A tryptophan, set among strands bearing both hydrophobic and charged side chains, is the most distinctive residue of this site on the archaeal UPF0179 protein ENL31_00475. The binder is a 114-residue nanobody.

Target sequence: MITLIGQSLAKEGFEFQYRGPLLECRSCKLKNVCFNLDEGKWYRITKVRDKEHECKIHEGGKVVTVEVEEIPVPIAISTKNVVEGETIAYKPINCKEYACEYYHFCHPLGLRDGFKIKIVKVVDNIECKGNKKNLKKVLVTW

Starting nanobody: QVQLQESGGGLVQAGGSLRLSCAASGSDSYISVMGWYRQAPGKQREFVAISLYGIAEYAGSVKGRFTISRDNAKNTVYLQMNSLEPEDTAVYYCNVFYNLRDYWGQGTQVTVSA

Predicted starting complex, target first:
């Protein structure tokens, strides 16, 4: 798939999370290409194309067309019997420990209750200090 | 197919250090998820450390003693193990996650004597 990225970040192998569009970009002529990605998903640049475009938001004022591939997303899930290769319905963790080192895994951007997610790797158990049990760090796709 | 070559294991006294290495070959592109697991006799394989999209993460039992690092030019991951204790005795396995598949090394023995 194709998107636009700031010229200084446009290198093969660069990995990033798409965090959604900025308000300043909603009237931009390039928005259909810049907004081509899914919020909360991770991507890797596979190819940098030569075509540059002007952009008032990115440093240096330029964006470059890149080809990207979707890569698995690290999240936390609270499930007793996680098996690699299975598809489950995502269940939000509703934790309010904002200073927790695992906070962003427990509150993944772009996932909602009931989304079908495929577990592609189980990394480890997470020891939750907030009394959440069976917390696991996993890589998922959807 | 990805092939893994582990090295650096051996016998060491308690309090000592070892450095494990694992070179990955046979991939067409950069490998971004590499790590280490270990298995002691009669126990299940357990997580030790992972380099995940450039971020190092550790099992609680090894935090502060072990350091994972990598050489991207060689697709090689290292595990620096300091302040070793007899409970660290295990076969250490390199793990690579590439193209949605796990690849495992043959394992290298680490033995920590009292």
């Amino acid at each position: 798939m194709i998107t636009l990225i700031g010229q200084s970040l446009a290198k093969e192998g660069f990995e990033f999370q798409y965090r959604g569009p900025l308000l300043e970009c909603r009237s931009c002529k390039l928005k259909n290409v810049c907004f081509n990605l899914d919020e909360g998903k991770w991507y890797r640049i596979t190819k940098v194309r030569d075509k540059e475009h002007e952009c008032k938001i990115h440093e240096g004022g330029k964006v470059v067309t890149v080809e990207v591939e979707e890569i698995p997303v690290p999240i936390a899930i609270s499930t007793k019997n996680v098996v690699e290769g299975e598809t489950i319905a995502y269940k939000p963790i509703n934790c309010k420990e904002y200073a927790c080192e695992y906070y962003h895994f427990c509150h993944p951007l772009g996932l909602r209750d009931g989304f079908k997610i495929k577990i592609v790797k189980v990394v480890d158990n997470i020891e939750c200090k907030g009394n959440k049990k069976n917390l696991k760090k996993v890589l998922v796709t959807w | 197919q990805v092939q893994l070559q582990e090295s650096g294991g051996g016998l060491v006294q308690a309090g000592g250090s070892l450095r494990l290495s694992c070179a990955a070959s046979g991939s067409d592109s950069y490998i971004s998820v590499m790590g280490w697991y270990r298995q002691a006799p009669g126990k299940q394989r357990e997580f030790v450390a992972i380099s995940l999209y450039g971020i190092a993460e550790y099992a609680g039992s090894v935090k502060g003693r072990f350091t994972i690092s990598r050489d991207n030019a060689k697709n090689t991951v290292y595990l620096q193990m300091n302040s070793l204790e007899p409970e660290d005795t295990a076969v250490y396995y390199c793990n690579v996650f590439y193209n949605l598949r796990d690849y495992w090394g043959q394992g290298t023995q680490v033995t920590v004597s009292a």

All structures and outcomes here come from computation, not measurement. Numbering is sequential along each chain, not by an antibody scheme. Each mutant is built from and compared with the working design, meaning the best so far. Residues belong to the binder unless marked as the target's.

## Mutant 1

For Ser32Asn + Tyr53Asn, the model predicts greatly impaired binding. In the starting design, Ser32 in CDR1 hydrogen-bonds to target Glu15 and Arg44. Tyr53 in CDR2 rests against target Glu15, Trp42 and Ile71 and hydrogen-bonds to the backbone of target Pro72. The mutant cannot be placed reliably, perhaps because asparagine cannot cover the same surface as a ring.

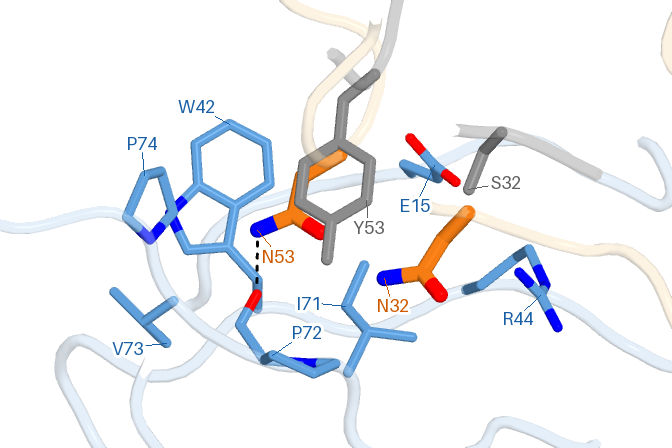
Tyr53Asn + Ser32Asn near target Glu15, Trp42 and Arg44, with old side chains gray, new ones orange and target residues blue. The close-ups each come from a single predicted structure, whose polar contacts are dashed; some don't hold up in repeat predictions, and the text doesn't count them.

## Mutant 2

The predicted effect of Tyr53Phe + Phe97Trp is a large drop in target engagement. Phenylalanine at 53 lacks the hydroxyl that can bond to the target backbone. Tryptophan enlarges a CDR3 ring that already sits against target Val120, Lys121 and Leu139. No dependable complex emerges, and either change could be responsible.

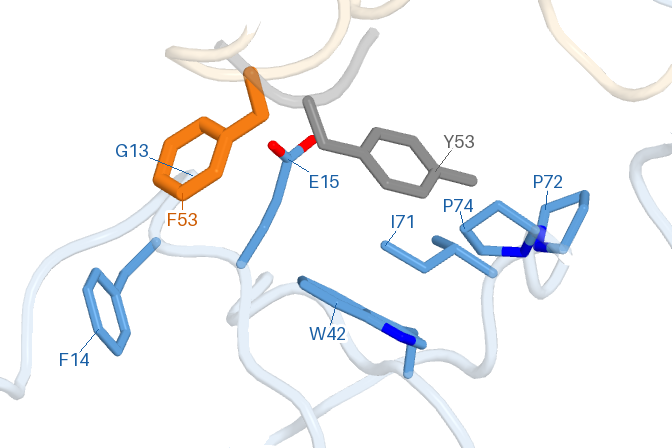
Tyr53Phe overlaid on the working design's pose, beside target Trp42, Ile71 and Pro72.

## Mutant 3

Ile55Met + Arg101Lys pushes predicted binding upward. Ile55 in CDR2 has no consistent partner, whereas the longer, more flexible methionine reaches target Trp42. Position 101 in CDR3 makes no lasting contact before or after. Sulfur packs well against aromatic rings, so Met55 is the likelier contributor, though it is not tested alone. Both changes enter the working design.

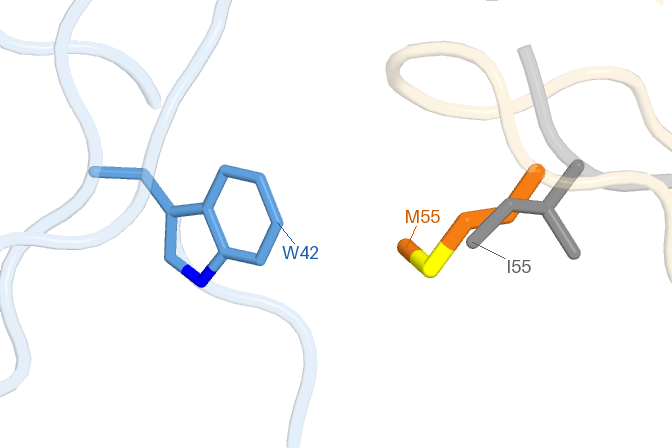
Ile55Met beside target Trp42.

## Mutant 4

With Asn95Lys + Phe97Trp, the nanobody is expected to bind far less readily. Both CDR3 positions originally meet target Lys121, Asn95 by a hydrogen bond and Phe97 by packing. The mutant's placement is uncertain, but repulsion between lysines and crowding by the larger ring are plausible causes.

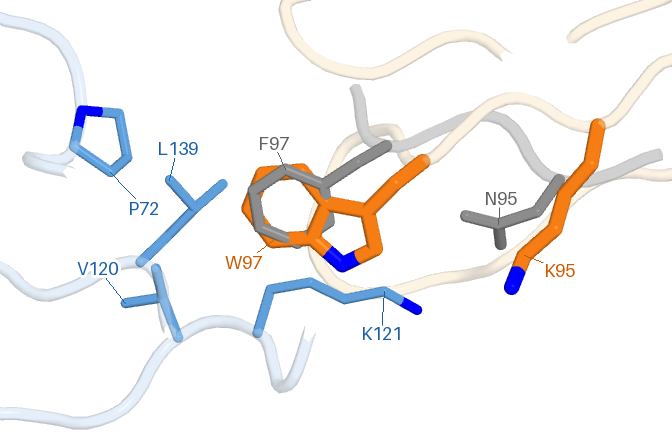
Phe97Trp + Asn95Lys near target Val120, Lys121 and Leu139.

## Mutant 5

In the modelled complex, Tyr53Phe + Glu57Asp binds much less favorably than the working design. There, Tyr53 also packs against target Pro72 and Pro74, while Glu57 in CDR2 lies against target Phe105 and forms a salt bridge with target Lys137. Removing the hydroxyl and shortening the acid may loosen both attachments, though no trustworthy pose is available to show it.

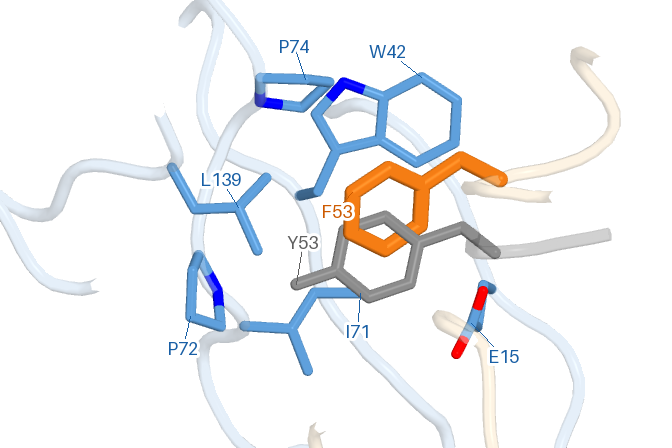
Tyr53Phe among target Trp42, Ile71, Pro72 and Pro74.

## Mutant 6

For Ala56Thr + Glu57Phe, the model predicts improved binding. Phe57 gives up the salt bridge but still packs against target Phe105 and Lys137. A ring may suit that aromatic neighbor and the lysine's hydrocarbon stem better than an acid does. Position 56 has no stable contact either way, although an indirect contribution is possible. Both changes are carried forward, joining Met55 and Lys101.

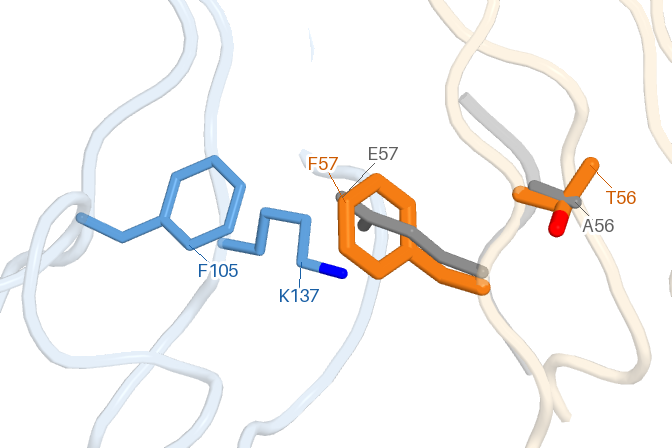
Glu57Phe + Ala56Thr beside target Phe105 and Lys137.

## Mutant 7

The computed effect of Thr56Ser + Phe57Leu is sharply reduced engagement. Leu57 still touches target Phe105 and Lys137, and position 56 remains without a partner, but Met55 loses its contact with target Trp42. The flat ring, the branched threonine or both may help hold CDR2 in place.

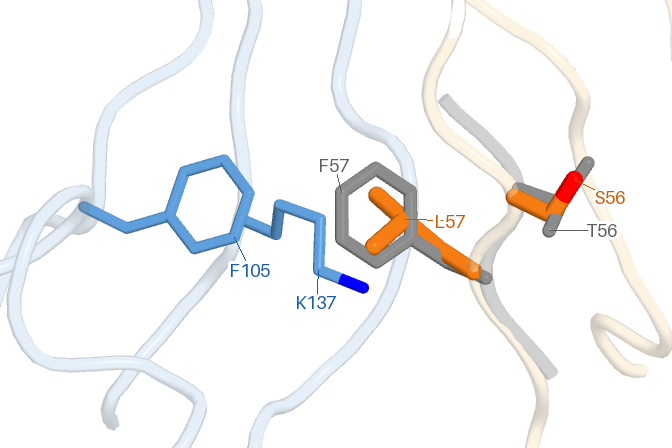
Phe57Leu + Thr56Ser beside target Phe105 and Lys137.

## Mutant 8

Tyr53Ala + Gly54Asn pushes predicted binding steeply downward. Of the tyrosine's partners, alanine keeps only target Glu15, which position 54 merely grazes before and after. The nanobody shifts, bringing Tyr30 onto target Arg44 and Ser32 onto target Ile71. Framework Tyr37 loses its hydrogen bond to the backbone of target Val123, Ile50 leaves that same valine, and framework Phe47 leaves target Asp124. This suggests that the altered part of CDR2 helps orient the whole binder.

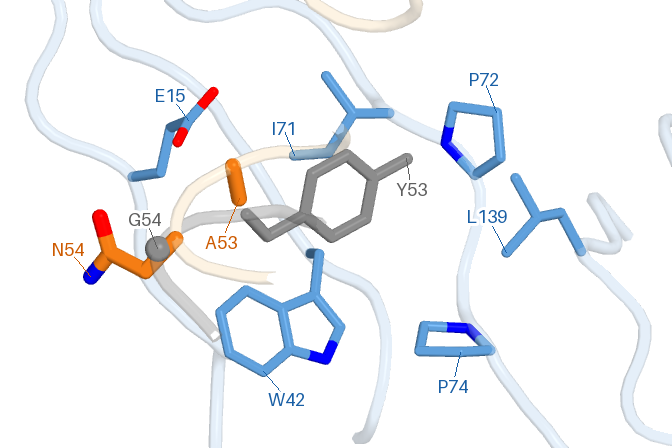
Tyr53Ala + Gly54Asn near target Glu15, Trp42 and Ile71.

## Mutant 9

Carrying Leu52Phe + Asp102Gln, the nanobody is predicted to bind much less readily. In the working design, Leu52 in CDR2 meets target Leu139, and Asp102 in CDR3 forms a salt bridge with target Lys121 while lying near the like-charged target Glu84. The model finds no convincing arrangement for the mutant, possibly owing to extra bulk at 52 or the lost charge pair.

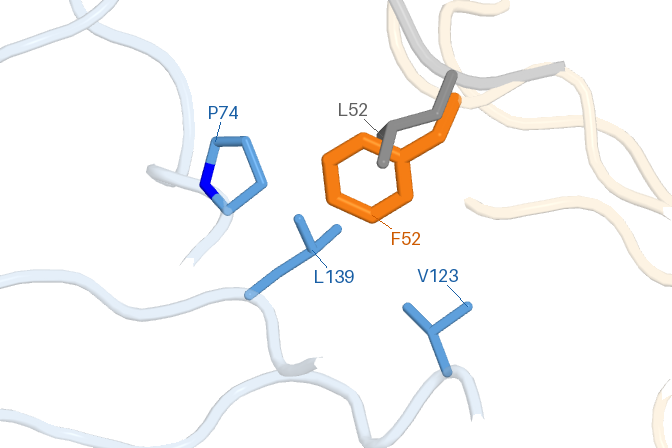
Leu52Phe overlaid on the working design's pose, near target Pro74, Val123 and Leu139.

## Mutant 10

In the computed complex, Ile50Asp + Leu52Trp binds far less favorably than the working design. Ile50 and Leu52 normally cover target Val123 and Leu139, respectively. Burying an acid against this hydrophobic patch should be costly, and tryptophan may not fit. Both explanations are inferences, since the mutant's pose is unresolved.

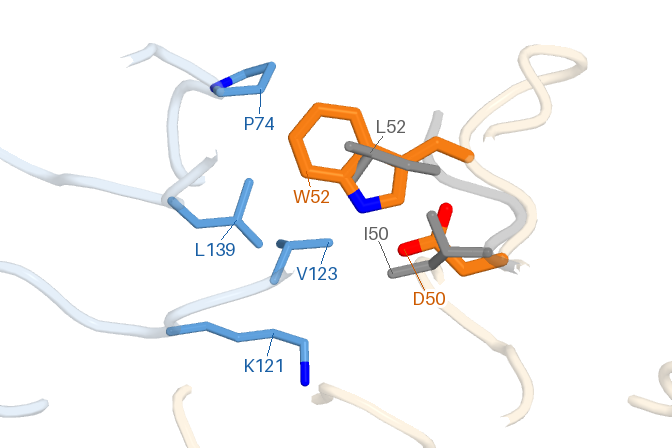
Leu52Trp + Ile50Asp overlaid on the working design's pose, near target Val123 and Leu139.

## Mutant 11

For Phe97Asn + Leu100Arg, the model predicts severely impaired binding. The original CDR3 residues both lie against target Val120, with Phe97 extending to target Lys121 and Leu139. Polar and charged replacements probably break up this hydrophobic cluster, and no reliable pose remains.

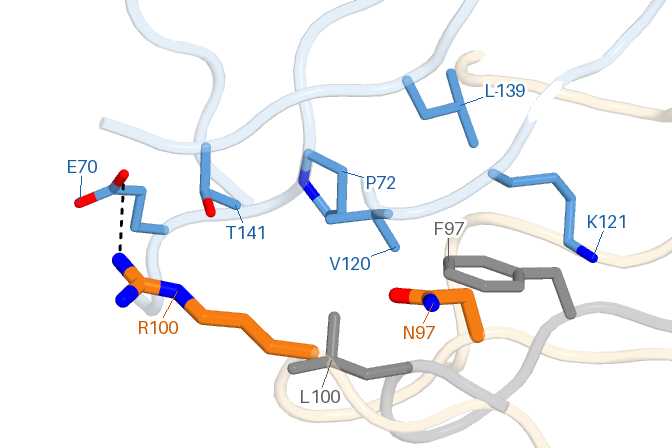
Leu100Arg + Phe97Asn near target Val120, Lys121 and Leu139.

## Mutant 12

The predicted effect of Tyr53Leu + Asp102Lys is much weaker engagement. Leucine lacks the ring and hydroxyl that tyrosine offers target Trp42 and Pro72. Lysine at 102 might complement target Glu84, but it replaces the salt bridge to target Lys121 with likely repulsion. The complex is too uncertain to show which matters more.

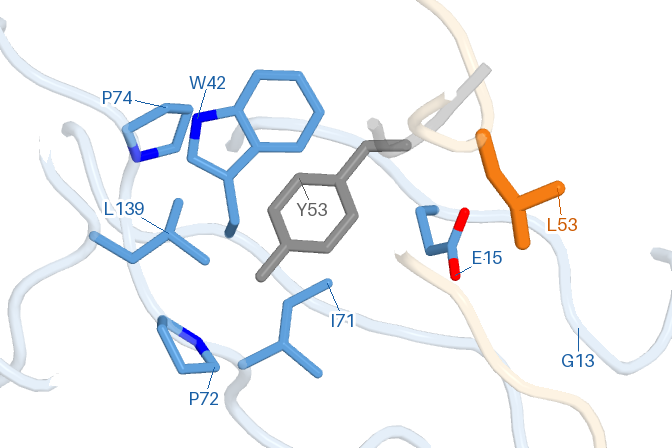
Tyr53Leu overlaid on the working design's pose, beside target Trp42, Ile71 and Pro72.

## Mutant 13

Val33Lys + Phe57Leu drives modelled binding far down, leaving no well-defined pose. Val33 in CDR1 only brushes target Lys121, so a lysine there could bring two positive charges together. Leucine again removes the ring beside target Phe105, which may add to the cost.

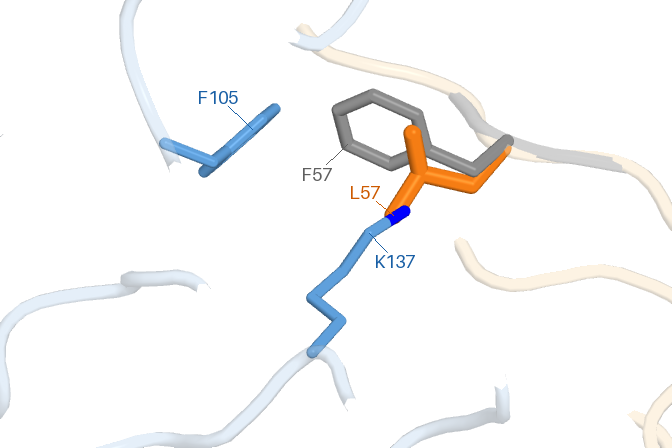
Phe57Leu overlaid on the working design's pose, beside target Phe105 and Lys137.

## Mutant 14

With Tyr53Ile + Gly54His, the nanobody is expected to bind far less readily. Isoleucine keeps contact with target Glu15, Trp42 and Ile71 but loses target Pro72 and Pro74, including the backbone hydrogen bond. His54, like glycine, only skims target Glu15. The binder moves, with Ser29 reaching target Thr46 and Tyr30 reaching target Glu12 and Arg44, while Tyr37, Phe47 and Ile50 again lose their partners. Hydrophobicity alone at 53 seems insufficient, though His54 may share the blame.

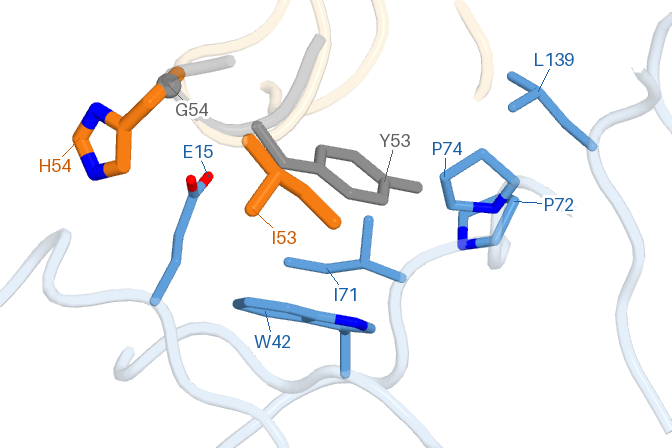
Tyr53Ile + Gly54His near target Glu15, Trp42 and Pro72.

## Mutant 15

As modelled, Ser32Asp + Tyr53Asp binds much less favorably than the working design. Both original residues contact target Glu15, so the new acids probably face repulsion despite nearby target Arg44. The tyrosine's broad packing surface also disappears, and the model settles on no clear placement.

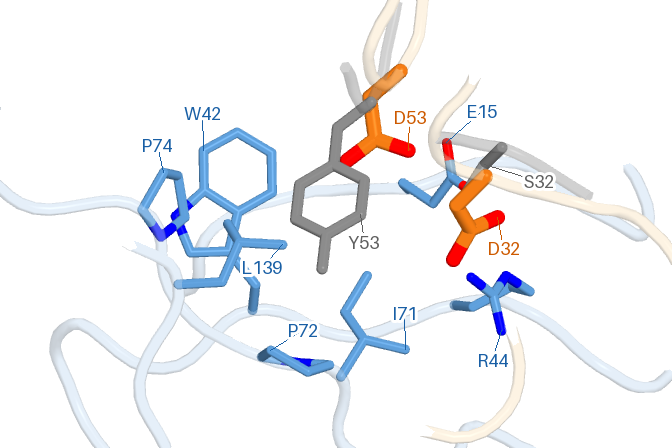
Tyr53Asp + Ser32Asp overlaid on the working design's pose, near target Glu15, Trp42 and Arg44.

## Mutant 16

For Ile50Val + Asp102Asn, the model predicts essentially unaltered binding. Valine still packs against target Val123. Asn102 hydrogen-bonds to target Glu84 and Lys121, giving up the salt bridge but relieving the like-charge pairing. Ser32 gains packing against target Glu15, as does Val33 against target Lys121. Gains and losses may cancel, and neither change is kept.

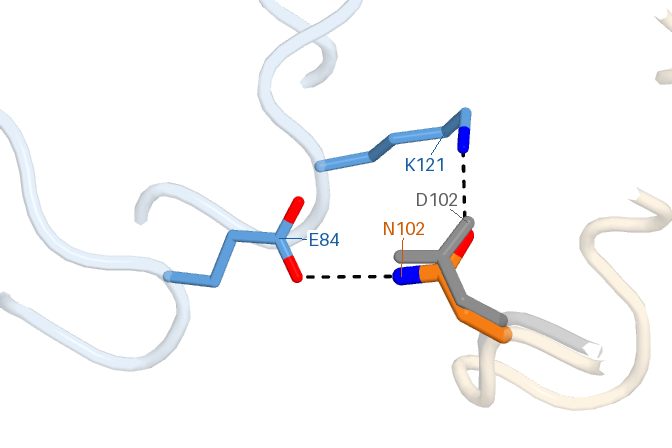
Asp102Asn with target Glu84 and Lys121.

## The resulting design

The best design overall is mutant 6, carrying Ile55Met + Ala56Thr + Glu57Phe + Arg101Lys. It is predicted to bind far better than the start, with moderate confidence in the modelled interface.

Final sequence: QVQLQESGGGLVQAGGSLRLSCAASGSDSYISVMGWYRQAPGKQREFVAISLYGMTFYAGSVKGRFTISRDNAKNTVYLQMNSLEPEDTAVYYCNVFYNLKDYWGQGTQVTVSA

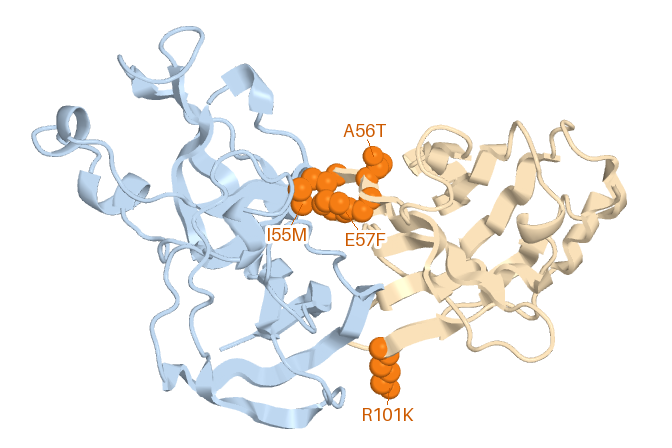
The whole final complex, with the target pale blue, the binder pale orange and side chains that differ from the start as orange spheres.

## What the target wants

Every mutant pairs two changes, so preferences at single positions are inferred. In CDR2, the predictions favor tyrosine at 53, packing by target Trp42 and bonding to the backbone of target Pro72. Every mutant replacing it fares far worse. They also favor methionine at 55 against target Trp42 and phenylalanine at 57 against target Phe105 and Lys137.

Across target Val120, Val123 and Leu139, the predictions favor aliphatic side chains at 50, 52 and 100 and phenylalanine at 97. Small polar residues suit 32 and 95, while 102 appears to accept aspartate or, alongside Val50, asparagine. The framework contributes through Tyr37, Phe47 and a salt bridge from Lys63 to target Glu101, none of them varied here.

The predictions argue against larger rings at 52 or 97, charges on the hydrophobic patch, acids facing target Glu15 and lysines facing target Lys121.